# Designing a nanobody against RsfS

The target is ribosomal silencing factor RsfS from Chloroflexota.

Target sequence: MSTIKNYTERIEEGAKLAFDRAEEMQAQSIGHYVLTEEPKFADHFIILTVDSPRLMRAVSEEIKNALKKIQLNIHHEEGDRSSGWVLLDYGDLIIHVFAEEYREFYEIDSLLKDKGDLRGFIP

Starting nanobody, numbered sequentially rather than by an antibody scheme: QVQLQESGGGLVQAGGSLRLSCAASGNTSSILFRGWYRQAPGKEREFVAGIIYRVTLYADSVKGRFTISRDNAKNTVYLQMNSLKPEDTAVYYCAAYRASEGREYWGQGTQVTVSS

Here is the predicted structure of the unmutated complex.
Amino acid sequence: MSTIKNYTERIEEGAKLAFDRAEEMQAQSIGHYVLTEEPKFADHFIILTVDSPRLMRAVSEEIKNALKKIQLNIHHEEGDRSSGWVLLDYGDLIIHVFAEEYREFYEIDSLLKDKGDLRGFIP
Amino acid sequence: QVQLQESGGGLVQAGGSLRLSCAASGNTSSILFRGWYRQAPGKEREFVAGIIYRVTLYADSVKGRFTISRDNAKNTVYLQMNSLKPEDTAVYYCAAYRASEGREYWGQGTQVTVSS
């Protein structure tokens, strides 16, 4: 049996891993969206909310560490622990970490519901 | 550290079109959001359209009529408004969020008036 996973399989595994680790660390309003409309820039989006800068940093770092272990290297990152919004870009997987006020203000859930399918959600 | 300047507002008849522009200057690195809000007299400011990273979104009230786009070389975001209705009358503000600062930036607003 091959132990080498193709890119699409690693992205799917990465999305599930990010979702699960956010839940384990008690992030809130965790959503997993898969885009179905063309043209698309990424297949998978993970959106999650944190209630403190410390949790924002901790969740972001844990996700990066976990995805590195499955050979998903980050392409680009924006924001830091003092911002209300951190973006982790893995190409076909995009992860948004929000403080609550920023998530509601930018209405990103409405965007993703229009362009794709909700795969999983934890309030 | 970021300045936003709207242009393109004005008076137009119902059914008409306008194109708003929002030019950004200063340090525009780490911008995660560019978009448009509007505020009619006596109402709360409401979201119209935006670009989050690389994906566009629209308020339900403008879907199919308005189109947001950008020109990265000019650091400018556009709002093409078609099939305008009197209820679209408002001051339109462009906004940006710069992640490295955790800060929102706003333009001064441009008036759009749609007559019946």

Every structure and outcome here is a computed prediction, and none has been tested by experiment.

## 1. Y53H/V55M/Y97I

In the binder's CDR2, Y53 rests against target L87, D89 and I94 and hydrogen-bonds to D89, while binder V55 meets target F45. In CDR3, Y97 lies against target W85. What does Y53H/V55M/Y97I do?

Result: The variant comes out far behind the starting design in the prediction, with no reliable placement on the target. Losing two tyrosine rings may cost packing, but the three substitutions cannot be judged separately.

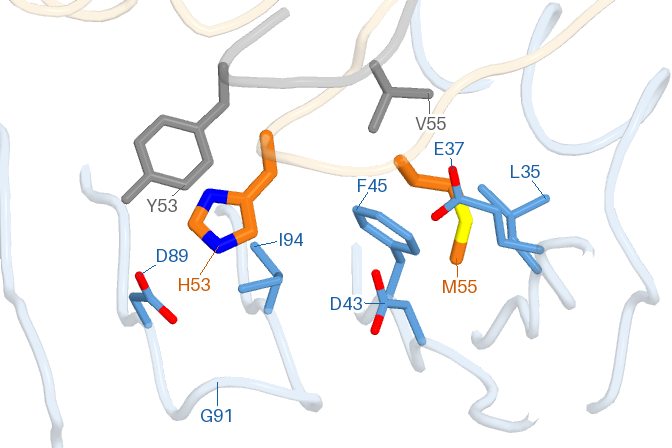
Y53H and V55M near target F45, D89 and I94, with old side chains gray, new ones orange and target residues blue. Only one of the repeated predictions is pictured each time, with dashes for its possible hydrogen bonds; the text follows the consensus of the predictions, so the two can differ.

## 2. S30G/V55I/T56P

Binder S30, in CDR1, grazes target E78. In CDR2, V55 contacts target F45, and T56 just reaches target K115. How does S30G/V55I/T56P fare?

Result: It is predicted to impair binding severely, and its position on the target is uncertain. Glycine loosens a backbone and proline restricts it, so altered loop shapes are one possible cause.

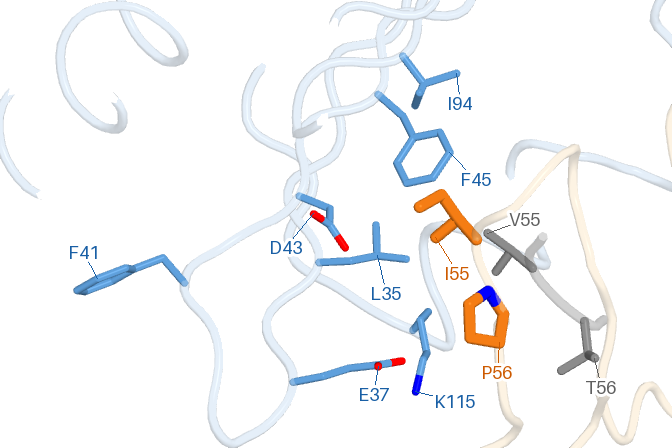
V55I and T56P with target F41, F45 and K115.

## 3. S30G

Given that binder S30 only brushes target E78, does S30G matter on its own?

Result: This variant comes out behind in the prediction and lacks a dependable pose. So faint a contact hardly explains the loss; glycine may make CDR1 too flexible. The setback is smaller than in variant 2, suggesting that V55I, T56P or both add a cost there.

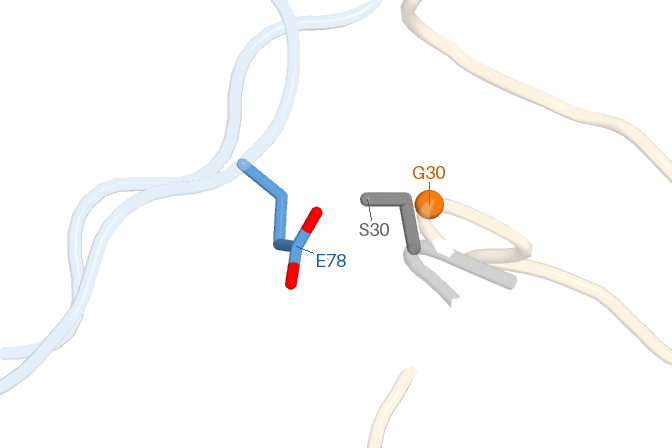
S30G beside target E78.

## 4. F33P/Y53F/Y97D

Binder F33, in CDR1, packs against target W85 and Y106. Binder Y97 also touches W85, and binder Y53 hydrogen-bonds to target D89. What follows from F33P/Y53F/Y97D?

Result: The prediction puts it far behind the incumbent, still the starting design, and gives no trustworthy contacts. Two rings beside target W85 disappear along with the hydroxyl of binder Y53, and any of these losses could matter.

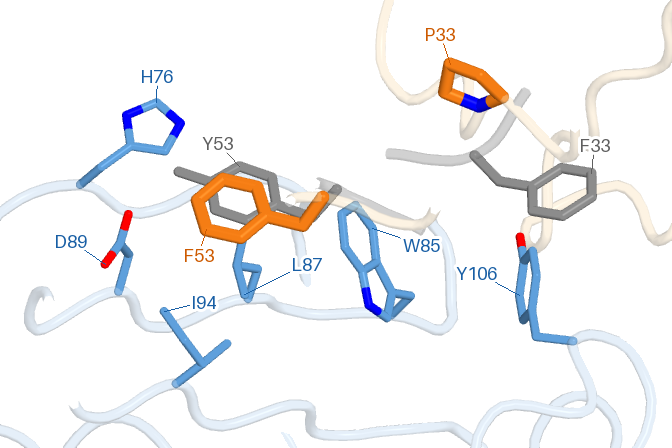
Y53F and F33P among target W85, L87, D89 and Y106.

## 5. F33M/Y53S/L57V

Binder L57, in CDR2, leans on target L111. Binder F33 covers target W85 and Y106, and binder Y53 covers target L87, D89 and I94. Does F33M/Y53S/L57V help or hurt?

Result: These substitutions are predicted to impair binding greatly, and no clear binding arrangement emerges. Removing two rings and shortening the leucine probably leaves hydrophobic surface poorly covered.

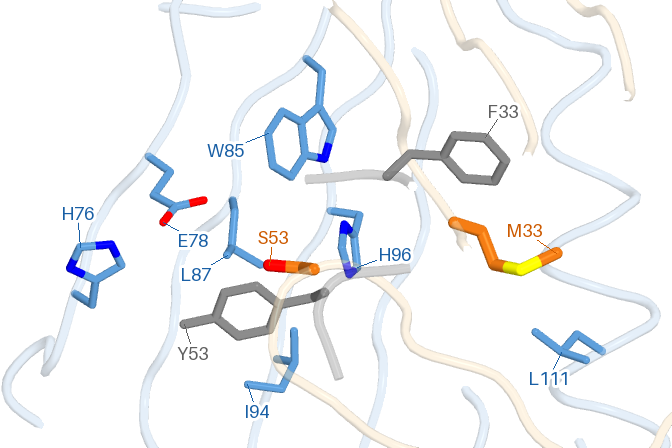
Y53S and F33M with target W85, L87 and I94.

## 6. S30R/I52V/L57R

Binder I52, in CDR2, touches target W85 and I108. Binder L57 meets target L111, while binder S30 skims target E78. Where does S30R/I52V/L57R land?

Result: It lands far behind in the prediction, without a convincing pose. Arginine could in principle pair with target E78, but a charge beside target L111 or a smaller side chain at binder position 52 may outweigh any benefit.

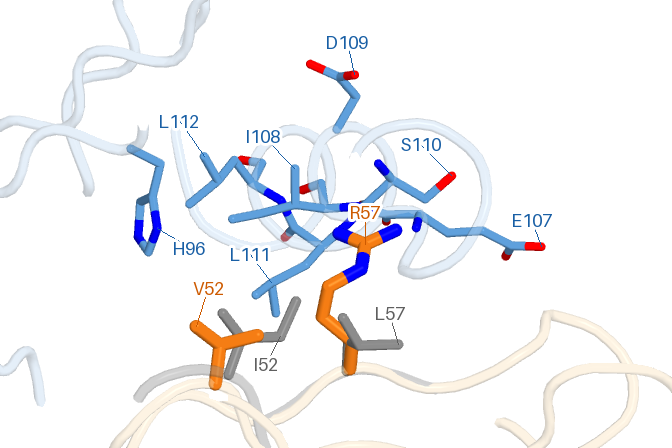
L57R and I52V, overlaid on the incumbent's pose, near target I108, L111 and L112.

## 7. R54H/V55A/A99P

In CDR2, R54 forms a salt bridge with target D89, and V55 touches target F45. In CDR3, A99 sits against target E78. What is the effect of R54H/V55A/A99P?

Result: Binding is predicted to be strongly impaired, and the new contacts cannot be read with confidence. A mostly neutral histidine, a smaller alanine and a rigid proline could each contribute. The starting design remains the incumbent.

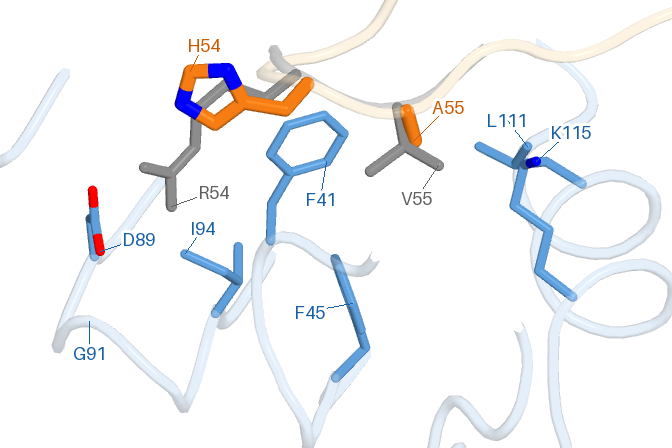
V55A and R54H, overlaid on the incumbent's pose, with target F41, F45 and D89.

## 8. V55E

Binder V55 makes a hydrophobic contact with target F45. What happens when V55E puts a longer, negatively charged side chain there?

Result: V55E comes out ahead in the prediction and is carried forward. The glutamate packs against target K40, F41 and F45, hydrogen-bonds to the backbone of target F41 and A42, and forms a salt bridge with target K115. It seems to keep the nonpolar contact while reaching polar partners that valine cannot use.

The pose also shifts. Binder Y53 gains contact with target F41, binder T56 a backbone hydrogen bond to target K115, and framework K63 a salt bridge with target E37. The bridge from binder R54 to target D89 is lost.

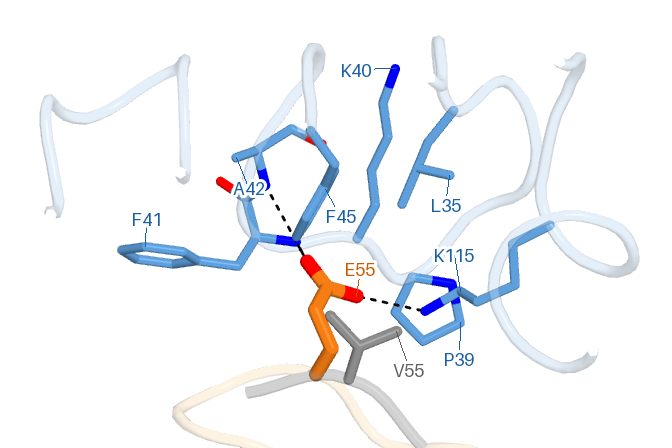
V55E among target K40, F41, A42, F45 and K115.

## 9. F33Y

Binder F33 lies against target W85 and Y106. Does adding a hydroxyl through F33Y change anything?

Result: The variant comes out about level in the prediction, so the incumbent keeps F33. Tyrosine touches the same two residues, suggesting that the ring does the work and the hydroxyl adds little.

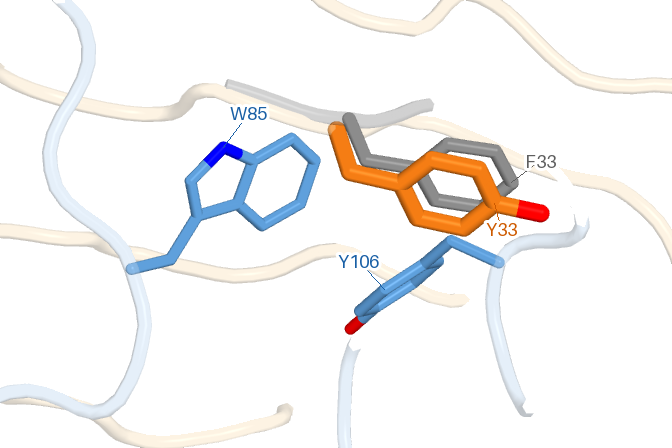
F33Y beside target W85 and Y106.

## 10. I52F

Binder I52 contacts target W85 and I108. How does this hydrophobic site respond to the larger, aromatic side chain of I52F?

Result: I52F is predicted to improve binding greatly and joins V55E in the incumbent. The ring keeps both contacts and adds target Y106 and L111. Binder L57 also gains target L112, although binder Y97 loses touch with target Y106. Phenylalanine probably fills space that isoleucine leaves open between the strand residue W85 and the target's helical surface.

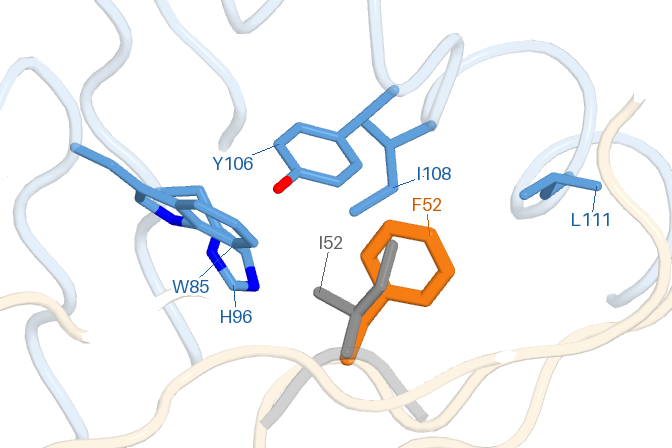
I52F with target W85, Y106, I108 and L111.

## 11. F52T/E55D/T56Y

Binder F52 now spans target W85, Y106, I108 and L111. Binder E55 engages target L35, K40, F41, F45 and K115, and binder T56 has a backbone hydrogen bond to K115. How does F52T/E55D/T56Y compare?

Result: It falls far behind in the prediction and cannot be placed reliably. Threonine gives up the ring, aspartate may be too short for glutamate's partners, and tyrosine adds bulk. Their separate effects are unknown.

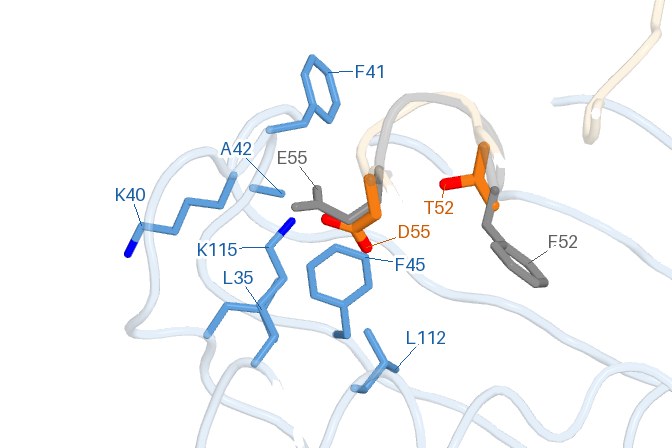
E55D and F52T, overlaid on the incumbent's pose, near target K40, F41, F45 and K115.

## 12. G102L

Binder G102, in CDR3, makes only glancing contact with target S83 and Y102. What comes of giving it a side chain with G102L?

Result: The substitution is predicted to impair binding sharply. Leucine does pack against both target residues, so the contacts do not explain the loss. The loop may need a backbone shape that glycine adopts more easily.

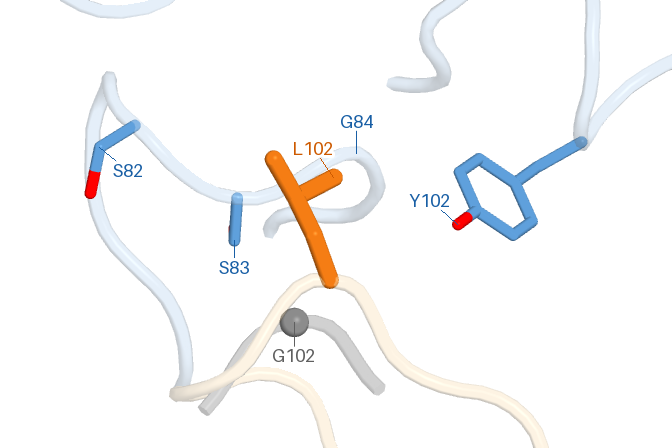
Binder G102L near target S83 and Y102.

## 13. L32I

In the incumbent's CDR1, L32 nestles against target E78, W85 and L87. Does L32I, with the same size but different branching, make a difference?

Result: L32I comes out behind in the prediction. Isoleucine touches the same residues, leaving the cause unclear, though branching nearer the backbone may fit less comfortably.

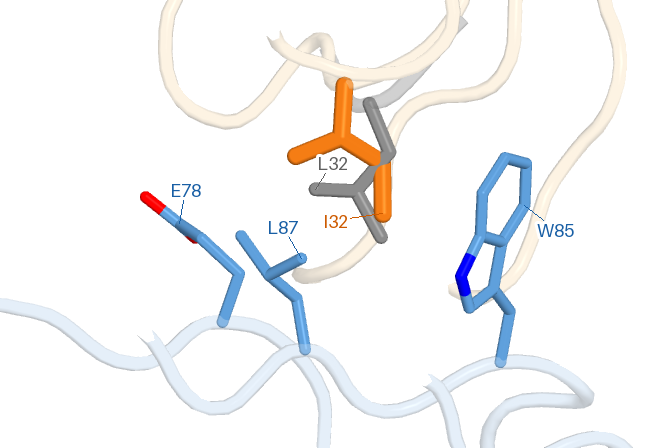
L32I against target E78, W85 and L87.

## 14. E55W

Binder E55 packs against target L35, K40, F41 and F45, hydrogen-bonds to the F41 backbone and pairs with target K115. What does E55W do at this partly aromatic, partly charged site?

Result: It is predicted to impair binding heavily. Tryptophan retains only the packing against target F41. Binder R54 regains its bridge to target D89, but framework F47 loses target L111, and binder F52 loses target I108 and L111. The bulky ring cannot replace the carboxylate's bonds and appears to disturb the neighboring packing.

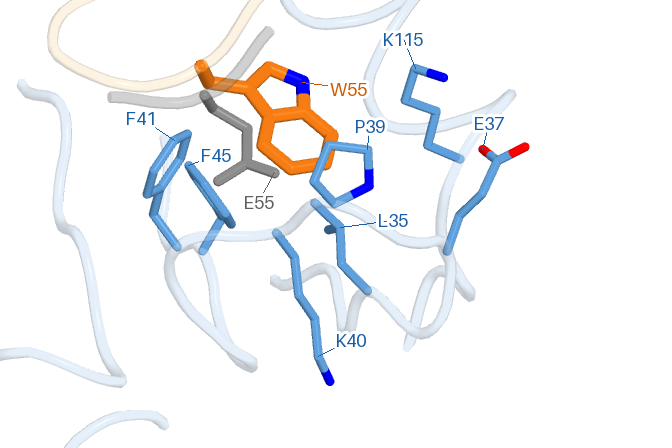
E55W with target L35, K40, F41, F45 and K115.

## 15. L57E

Binder L57 rests on target L111 and L112. How does a second glutamate in CDR2, introduced by L57E, perform?

Result: The variant finishes far behind in the prediction. E57 still touches target L111 but loses L112 and sits near the negative charge of target D114. Binder F47 loses target L111, and binder F52 loses target W85 and I108, although binder Y97 regains target Y106. Repulsion and poorer hydrophobic packing are the likely causes, whereas glutamate at binder position 55 has a lysine to pair with.

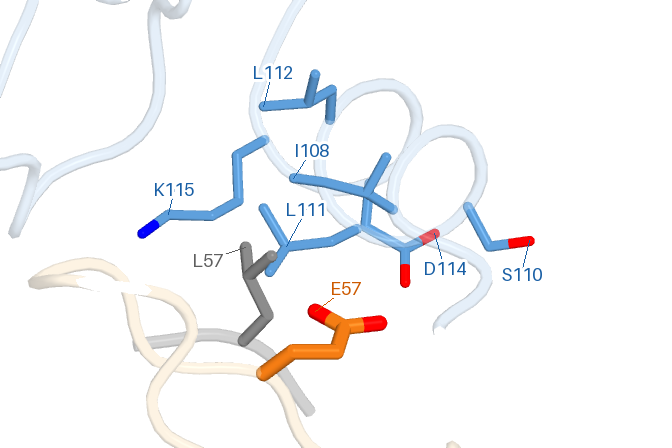
L57E near target L111, L112 and D114.

## 16. T56P/A59M/Y97F

Binder T56 makes a backbone hydrogen bond to target K115, while A59, also in CDR2, has no consistent target contact. Binder Y97 lies against target W85 and Y102. What does T56P/A59M/Y97F bring?

Result: Together the substitutions are predicted to improve binding, and all three are kept. P56 preserves the backbone bond and adds packing against target F41, M59 lightly touches target L111, and F97 keeps the tyrosine's partners.

Proline may steady CDR2, but no single substitution can take the credit. T56P also appears in variant 2, which falls far behind with different companions and an earlier incumbent, so a losing combination need not rule out each member.

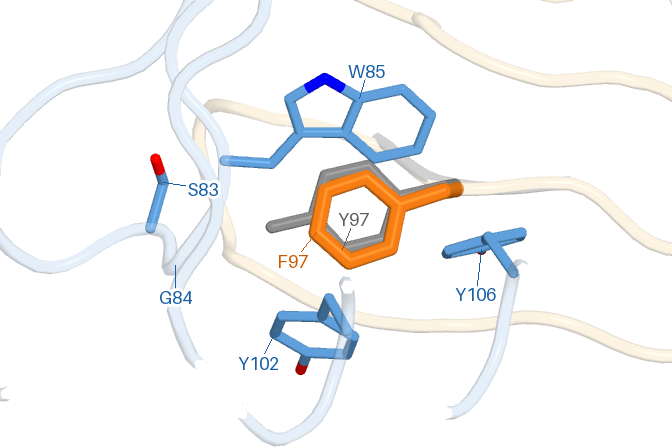
Y97F with target W85, Y102 and Y106.

## What RsfS wants from a binder

The best design is variant 16, which carries I52F/V55E/T56P/A59M/Y97F. It comes out far ahead of the starting design in the prediction, with a confidently modelled interface.

Final sequence: QVQLQESGGGLVQAGGSLRLSCAASGNTSSILFRGWYRQAPGKEREFVAGIFYREPLYMDSVKGRFTISRDNAKNTVYLQMNSLKPEDTAVYYCAAFRASEGREYWGQGTQVTVSS

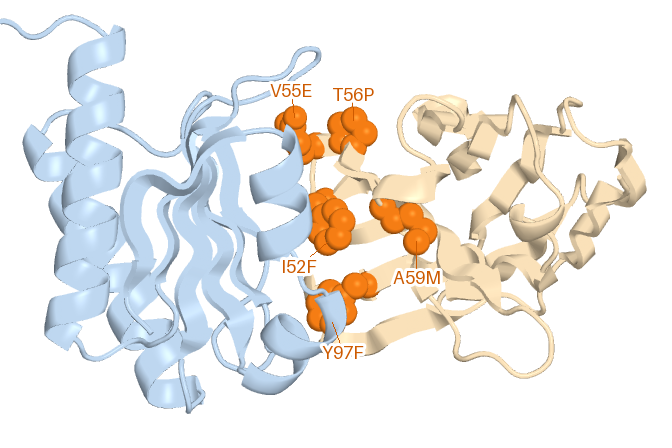
The whole final complex, with the target pale blue, the binder pale orange and side chains that differ from the start as orange spheres.

The predictions favor an aromatic cluster around target W85. Phenylalanine at binder position 52 has the strongest support, reaching from W85 to target Y106, I108 and L111. Around it sit binder F33, where tyrosine does about as well, F97, and L32, which is preferred to isoleucine. Binder L57 and F47 extend the hydrophobic cover over target L111, and framework Y37 and W106 meet target F105.

They also favor glutamate at binder position 55, where it can reach both the backbone of target F41 and the charge of target K115, with proline accepted next door. In the final model, binder Y53 hydrogen-bonds to target D89, binder R54 again bridges to D89, and binder K63 pairs with target E37 and D114, though none of these three is tested alone.

The predictions argue against tryptophan at binder position 55, a negative charge at 57, glycine at 30 and leucine in place of glycine at 102. Combinations that strip aromatic rings from the binder's contact surface also consistently come out far behind.